# Reshaping a minibinder for a TnsA endonuclease domain

The target is a TnsA endonuclease N-terminal domain-containing protein from Pseudomonadota: MARRKTSFDEPKVARFLKEGRGVGRCADYKPWLTIQDVPSSGREHRVFSRKTGRIHHLLSDIEWRLFLHLEWCDAVLDIREQFPLDRVITARIADTLGVRHPQDVASKTPLVMTTDFVVDVLRNGQLAVEALAVKPAAELDKRRPLEKLQMERLYWTGKGIPWRIVTEREFQA

The starting binder has 70 residues: EEEEEEEEEDDSKKKKRKKLEKMKKLLESMLELEKEYSSGGVSGFVNKSQKEFIKAVKKRLKKVKKLLKQ

Predicted structure:
Amino acid sequence: MARRKTSFDEPKVARFLKEGRGVGRCADYKPWLTIQDVPSSGREHRVFSRKTGRIHHLLSDIEWRLFLHLEWCDAVLDIREQFPLDRVITARIADTLGVRHPQDVASKTPLVMTTDFVVDVLRNGQLAVEALAVKPAAELDKRRPLEKLQMERLYWTGKGIPWRIVTEREFQA
Amino acid sequence: EEEEEEEEEDDSKKKKRKKLEKMKKLLESMLELEKEYSSGGVSGFVNKSQKEFIKAVKKRLKKVKKLLKQ
Repeated sequence: MARRKTSFDEPKVARFLKEGRGVGRCADYKPWLTIQDVPSSGREHRVFSRKTGRIHHLLSDIEWRLFLHLEWCDAVLDIREQFPLDRVITARIADTLGVRHPQDVASKTPLVMTTDFVVDVLRNGQLAVEALAVKPAAELDKRRPLEKLQMERLYWTGKGIPWRIVTEREFQA
Repeated sequence: EEEEEEEEEDDSKKKKRKKLEKMKKLLESMLELEKEYSSGGVSGFVNKSQKEFIKAVKKRLKKVKKLLKQ
């Protein structure tokens, strides 16, 4: 397990942007957060995709299961995990909602929020984009997770992009 | 200073009610997902999680509204 430095400050955000994280499609896409960038839970997965031509960084079992379904769906053309949201937009959304924007505890740096999956899909012969948030069902009873999910929802719906929640319940009989 | 204890108790009740009102607004705003819902998400299988989530939000909203009436 690699050394983990998960805190953020403005130089680190600037470095991630310079590295092209969140930019590109398919094989050229680099996620905002890789397995190395988060505290280890023991449930992280690296999975090669023939669809995208790259290794994907999946940070939970729910993300892994959802990814496998997306990988096997013929209509899905691209799968971008850990997609970074524009902090100018999320800061404005936080102000509008009257909620605290996520920030690094030590540096007080506003965090770049991510959406777990942004998916390109061919629907009725047309390219469409959908955003998917992944959460354990138990987290949906908590206020702070709901506040962050509402920020994500407004971010994507403000762009005219459908946003949906996926929990482990999707994969149960 | 000698009146602070009674105001502190009222402030505690006001803080609790204020938290409930914020939760109510959050839950009501999240129900806008029903208006944004379309059948068959990106892969056709993402409908179960979202329907169950909306149902849970409605149930929780009903509970929060009941607490606010007390």

The binder's first helix lies along the target helix carrying R143, L146, Q150 and R153. A connecting loop reaches target V121, L132 and H69, and the second helix meets target L140 and the stretch from R164 to E170.

All structures and binding effects here are computed, and none has been tested experimentally. Each variant is compared with the parent, the best design so far. Changed residues belong to the binder, and the partners they contact belong to the target.

## L33I, V42D and F53V

L33 in the first helix touches R153 and W163, loop residue V42 touches V121, E130 and L132, and F53 in the second helix touches L140, L146 and I165. Is this variant predicted to weaken or strengthen association?

Result: Weaken it. No reliable pose emerges. Putting aspartate near E130 and shrinking F53 are both plausible costs.

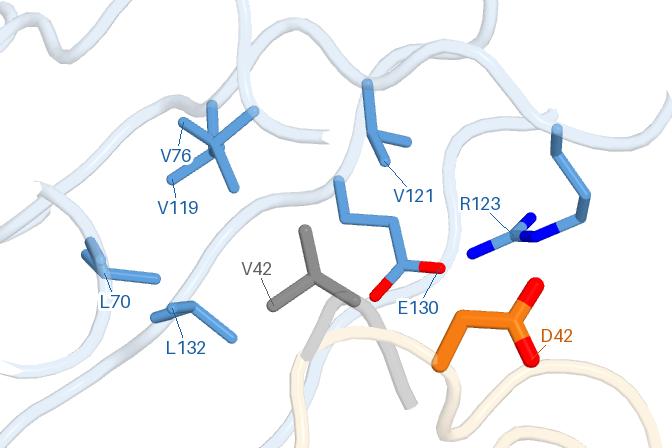
V42D overlaid on the parent's pose near target V121, E130 and L132, with the old side chain gray, the new one orange and target residues blue. Dashes in these pictures mark polar contacts in a single prediction; the description keeps to bonds found in a majority of the models.

## L33F and K48N

L33 rests against R153 and W163, while K48 in the second helix hydrogen-bonds to the backbone of R169 and Q172. Do these changes give better predicted affinity?

Result: No, poorer affinity. The binding mode becomes uncertain. The ring may crowd its site, or asparagine may lack lysine's reach.

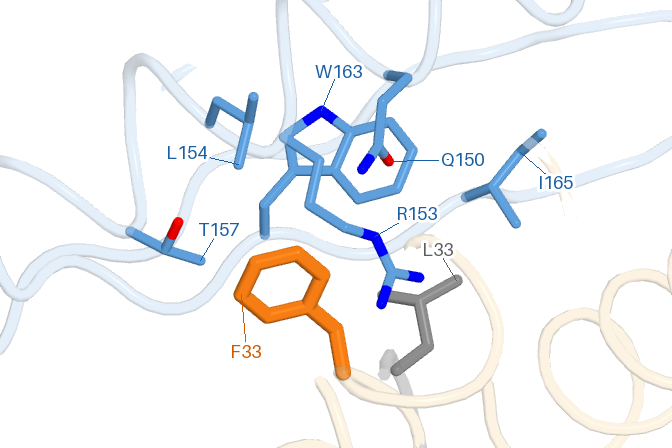
L33F beside target R153 and W163.

## E36K and Q50L

E36 in the first helix forms a salt bridge with R153, and Q50 in the second hydrogen-bonds to the I165 backbone. Is this variant likely to be stickier?

Result: No, likely less sticky. Its placement is unclear, but lysine could repel R153, and leucine's side chain cannot hydrogen-bond.

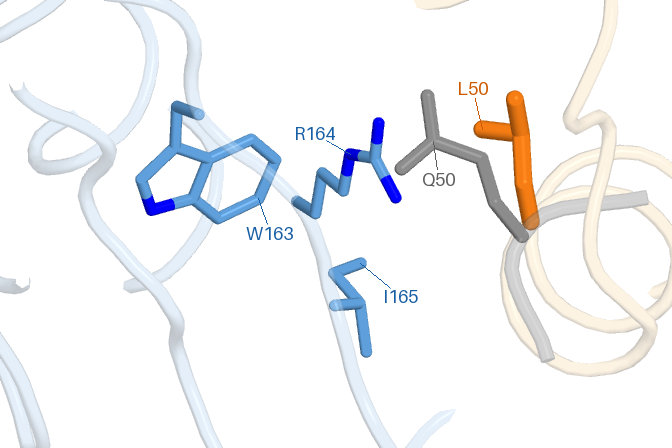
Q50L beside target W163, R164 and I165.

## L26N, M30W and V42K

In the first helix, L26 touches L146, E147 and Q150, and M30 touches L149 and Q150. V42 lies against V121 and L132. How should these changes affect complex formation?

Result: It is predicted to be disfavoured, with no dependable pose. Two nonpolar contacts turn polar and another grows bulky, and any of them could be responsible.

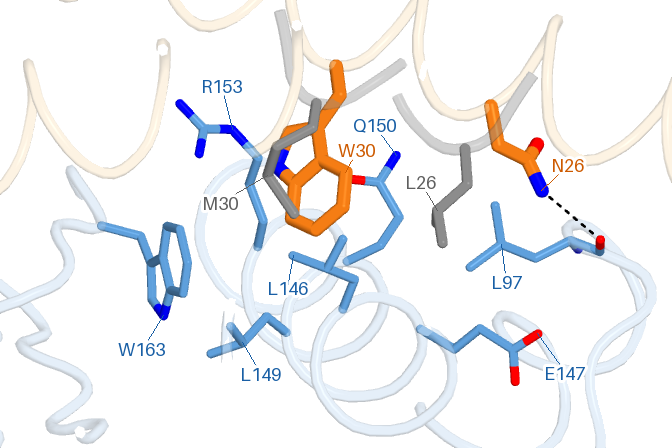
M30W and L26N near target L146, L149 and Q150.

## L26I, L33T and S43G

L26 and L33 both lean on the target helix, while loop residue S43 has no steady partner. Is binding preserved in the model?

Result: Yes, essentially preserved, though the parent stays. I26 keeps only Q150, T33 grazes R153, and binder E36 loses its salt bridge. Those lost contacts appear dispensable here.

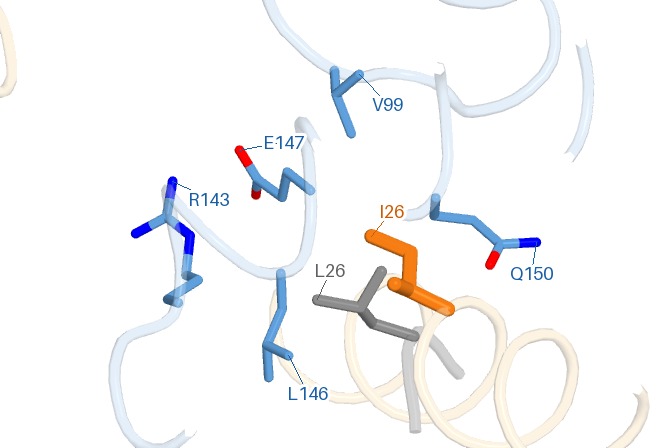
L26I near target L146, E147 and Q150.

## E36Y

E36 pairs with R153 and touches T157. Does tyrosine damage predicted binding?

Result: It does; binding suffers and the pose becomes uncertain. The previous variant tolerated losing this salt bridge, so that loss alone is an incomplete explanation.

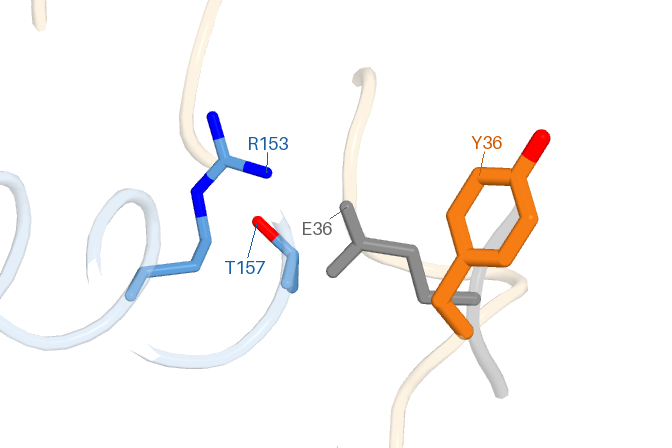
E36Y overlaid on the parent's pose beside target R153 and T157.

## L26F, K48R and S49G

L26 touches L146, E147 and Q150. K48 bonds to the backbone of R169 and Q172, and its neighbour S49 bonds to T167 and E170. Should association weaken or strengthen?

Result: It is predicted to weaken, and no pose is trustworthy. Glycine removes a bonding hydroxyl and may loosen the helix, though its effect is not isolated.

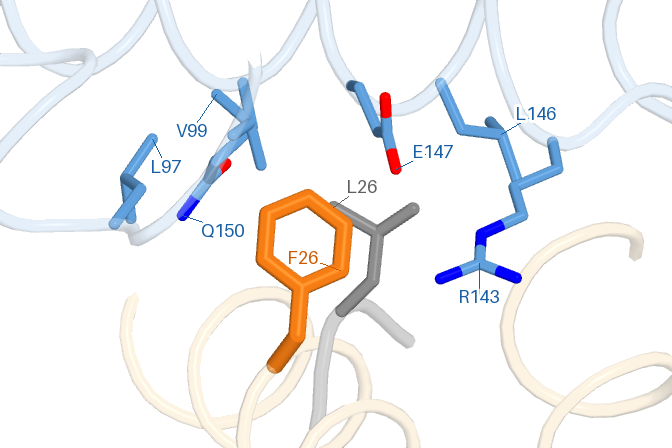
L26F near target L146, E147 and Q150.

## K22R, L26H and V42R

K22 in the first helix only brushes R143, while L26 and V42 contact L146 and V121 respectively. Does this variant have better predicted affinity?

Result: No, far poorer affinity. The model cannot settle on a placement. Polar groups may suit those two nonpolar contacts badly.

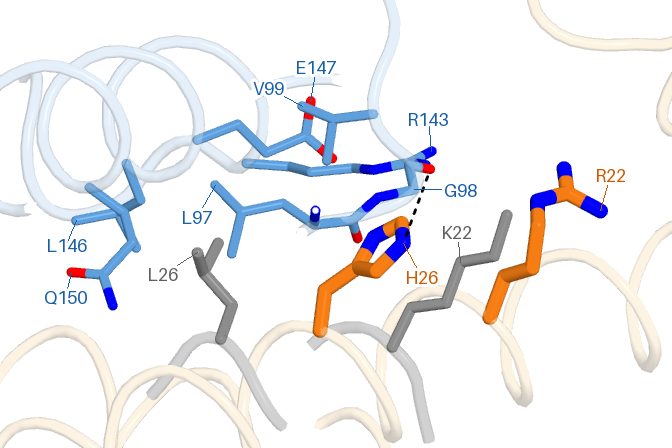
L26H and K22R near target R143, L146 and E147.

## L26V

L26 spans L146, E147 and Q150. Is valine alone likely to make the binder stickier?

Result: No, likely less sticky. With no reliable pose, we can only infer that the shorter side chain covers too little in this parent.

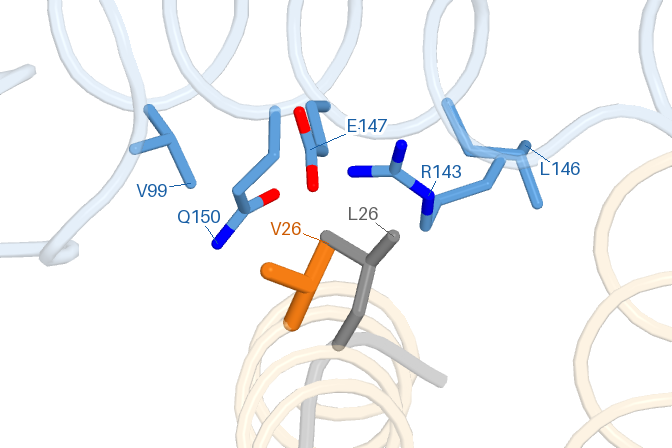
L26V near target L146, E147 and Q150.

## M23F and S43L

M23 in the first helix touches R143, and S43 has no lasting contact. What do you predict for complex formation?

Result: It is predicted to be favoured, and this variant becomes the parent. F23 touches both R143 and L146, L43 reaches L70, and binder K19 gains a backbone hydrogen bond to R143. Added nonpolar contact probably helps, from either change or both, although binder E36 loses its salt bridge.

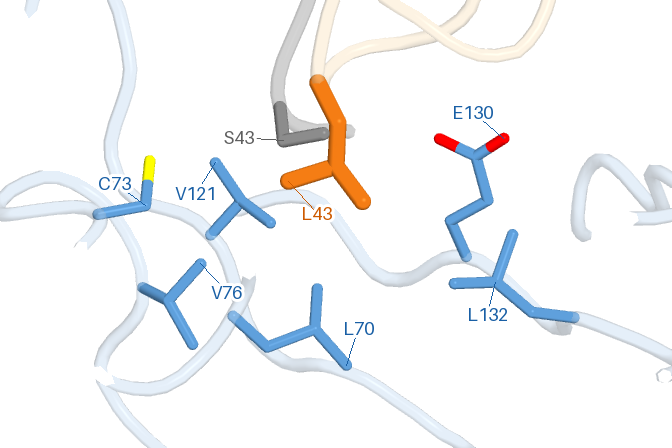
S43L near target L70, V121 and L132.

## F23L and F53T

F23 covers R143 and L146, and F53 now touches L140, W163 and I165. Is predicted binding preserved without these rings?

Result: No, it is reduced. L23 keeps only R143, T53 keeps only I165, and binder K19 and Q50 lose hydrogen bonds. The smaller side chains seem to leave nonpolar surface uncovered.

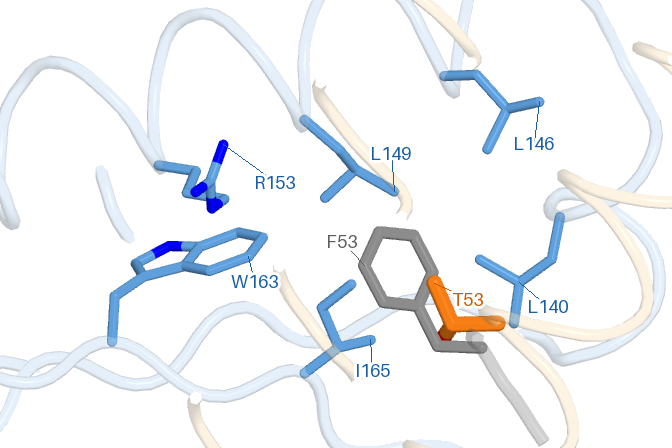
F53T near target L140, W163 and I165.

## G41E

Loop residue G41 makes only glancing contact with E130 and R164. Does glutamate damage predicted binding?

Result: It does not; binding improves, and G41E is carried forward. E41 has no steady partner, but binder E34 gains a salt bridge with R153, V42 reaches R123, and L43 reaches L132. The benefit may come indirectly from a reshaped loop.

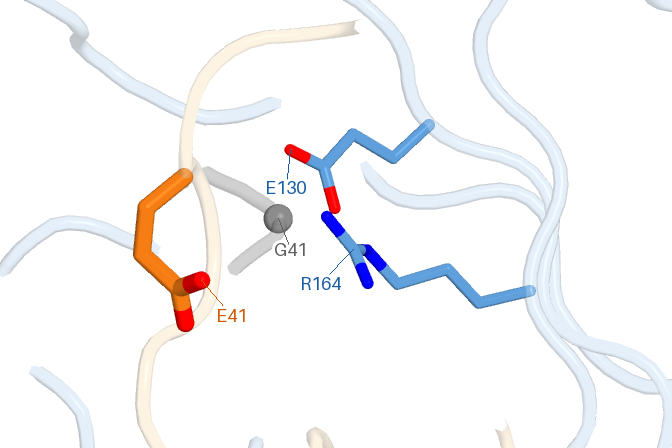
G41E near target E130 and R164.

## L33S and F53N

L33 now touches R153 and L154, while F53 lies against L140, W163 and I165. Is association expected to weaken or strengthen?

Result: It is predicted to weaken greatly. S33 hydrogen-bonds to Q150 and N53 to the I165 backbone, but the W163 contact and binder Q50's bond to I165 disappear. New hydrogen bonds may not repay the loss of an aromatic ring.

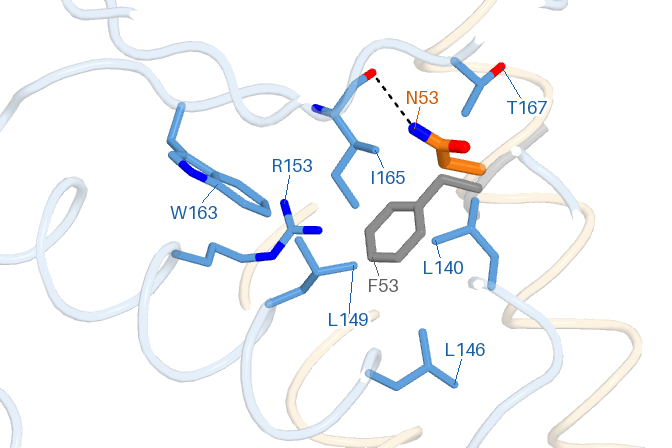
F53N near target L140, W163 and I165.

## L26V, L33S and V46S

L26 touches L97, E147 and Q150, L33 touches R153 and L154, and loop residue V46 touches R164 and V166. Does this combination give better predicted affinity?

Result: Yes, better affinity, and all three changes are kept. V26 retains E147, S33 bonds to Q150, and S46 bonds to R164 and E170. Binder K25 also reaches T96 and L97.

Small hydroxyl side chains plausibly suit these polar partners, but no change is isolated. L26V lost on its own in an earlier parent, so context matters.

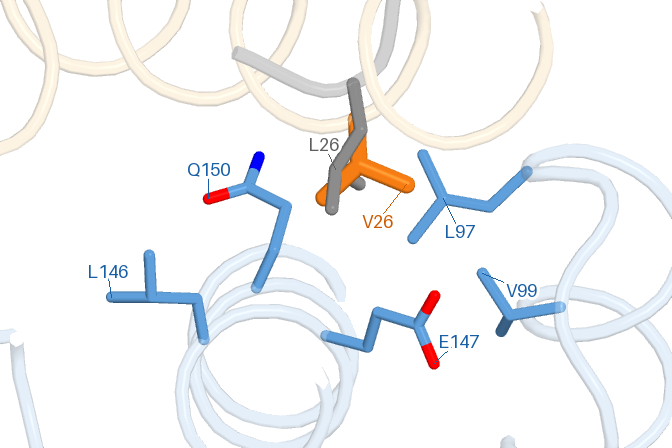
L26V near target L97, E147 and Q150.

## F23M, V42I and Q50E

F23 touches R143 and L146, V42 skims the area around V121 and R123, and Q50 bonds to the I165 backbone. Is this variant likely to be stickier?

Result: No, likely much less sticky. I42 contacts R123, but M23 loses L146 and E50 loses the I165 bond. Glutamate lacks glutamine's hydrogen-bond donor, which may contribute.

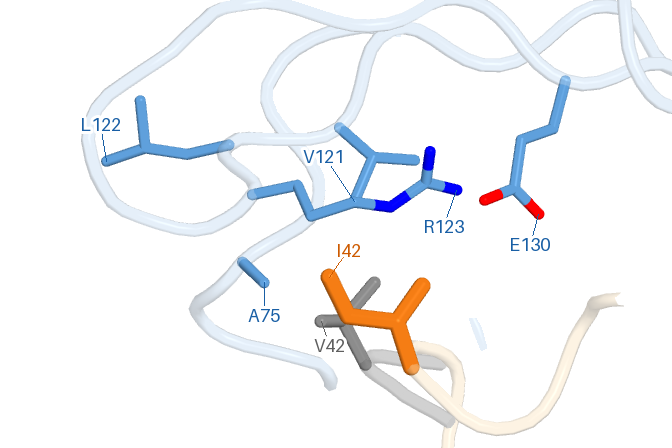
V42I near target V121, L122 and R123.

## S29R, F45Y and E52G

S29 in the first helix bonds to Q150. Loop residue F45 nestles among L66, H69, L132, R164, V166 and E170, and E52 in the second helix pairs with R169. What happens to complex formation?

Result: It is predicted to be strongly disfavoured. R29 trades Q150 for L97, Y45 keeps only L66 and R164, and G52 loses the salt bridge. Three anchors erode together, so blame cannot be divided.

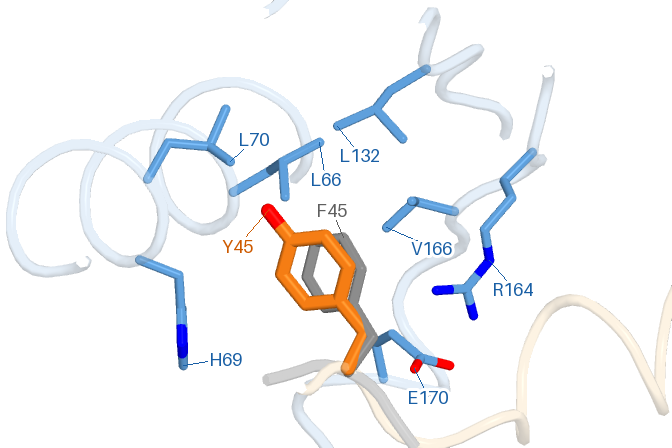
F45Y near target L66, H69, L132 and R164.

## K25R and K48L

K25 in the first helix bonds to the T96 backbone and touches L97, while K48 now only grazes R169 and E170. Is modelled binding preserved?

Result: No, it is reduced. Neither replacement finds a steady partner, and binder E34 loses its salt bridge. Lysine may fit beside T96 better than arginine does, though K48L could also contribute.

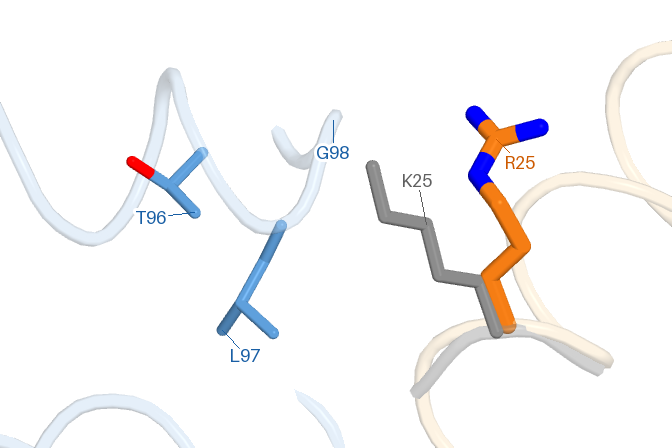
K25R near target T96, L97 and G98.

## E4S and E6D

Both glutamates lie near the binder's N-terminus, without steady target contacts. Do these changes damage predicted binding?

Result: They do not; binding is stable, and the parent stays. Neither replacement engages the target, which probably explains the indifference.

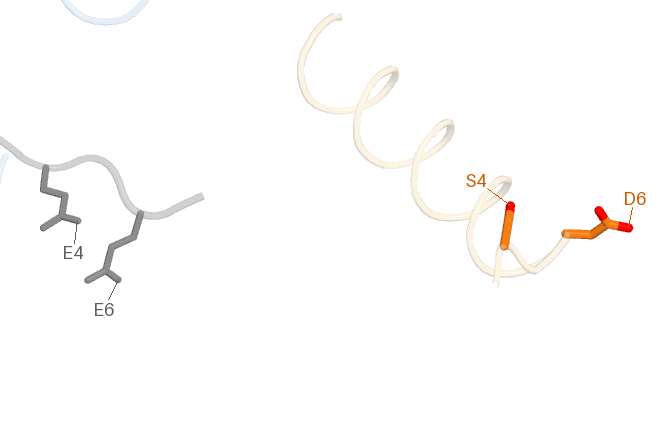
E6D and E4S, with the parent laid onto the variant's pose and no target residue close enough to draw.

## What the predictions favour

The best design carries M23F, L26V, L33S, G41E, S43L and V46S: EEEEEEEEEDDSKKKKRKKLEKFKKVLESMLESEKEYSSGEVLGFSNKSQKEFIKAVKKRLKKVKKLLKQ

Its interface is confidently modelled, and its predicted binding is far better than the starting design's.

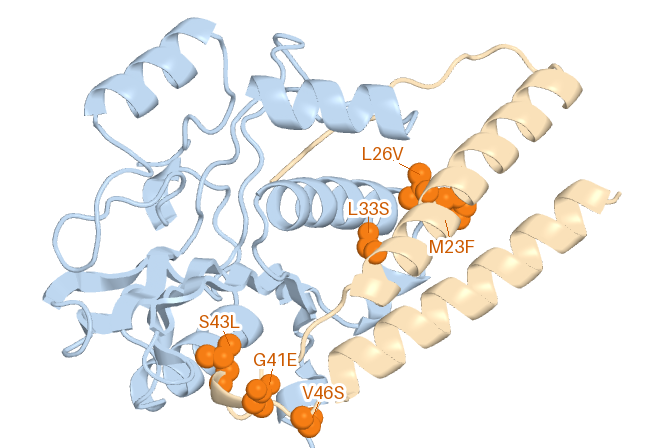
The final complex, with the target pale blue, the binder pale orange and the changed side chains as orange spheres.

The predictions favour three phenylalanines on the binder: F23 against target R143 and L146, F45 among target L66, H69 and L132, and F53 against target L140, W163 and I165. Binder L43 and M30 add nonpolar contact, while E41 seems to help indirectly.

Around these, the models favour polar side chains with matching partners. Binder S29 and S33 bond to target Q150, and S46 and S49 to target E170. Binder K25 and Q50 reach the target backbone, while E34 and E52 pair with target R153 and R169.

The predictions argue against replacing those phenylalanines, charging binder position 42, or removing the hydrogen-bonding groups at 49 and 50. Each warning rests on variants with several changes, so it remains a tendency and not a rule.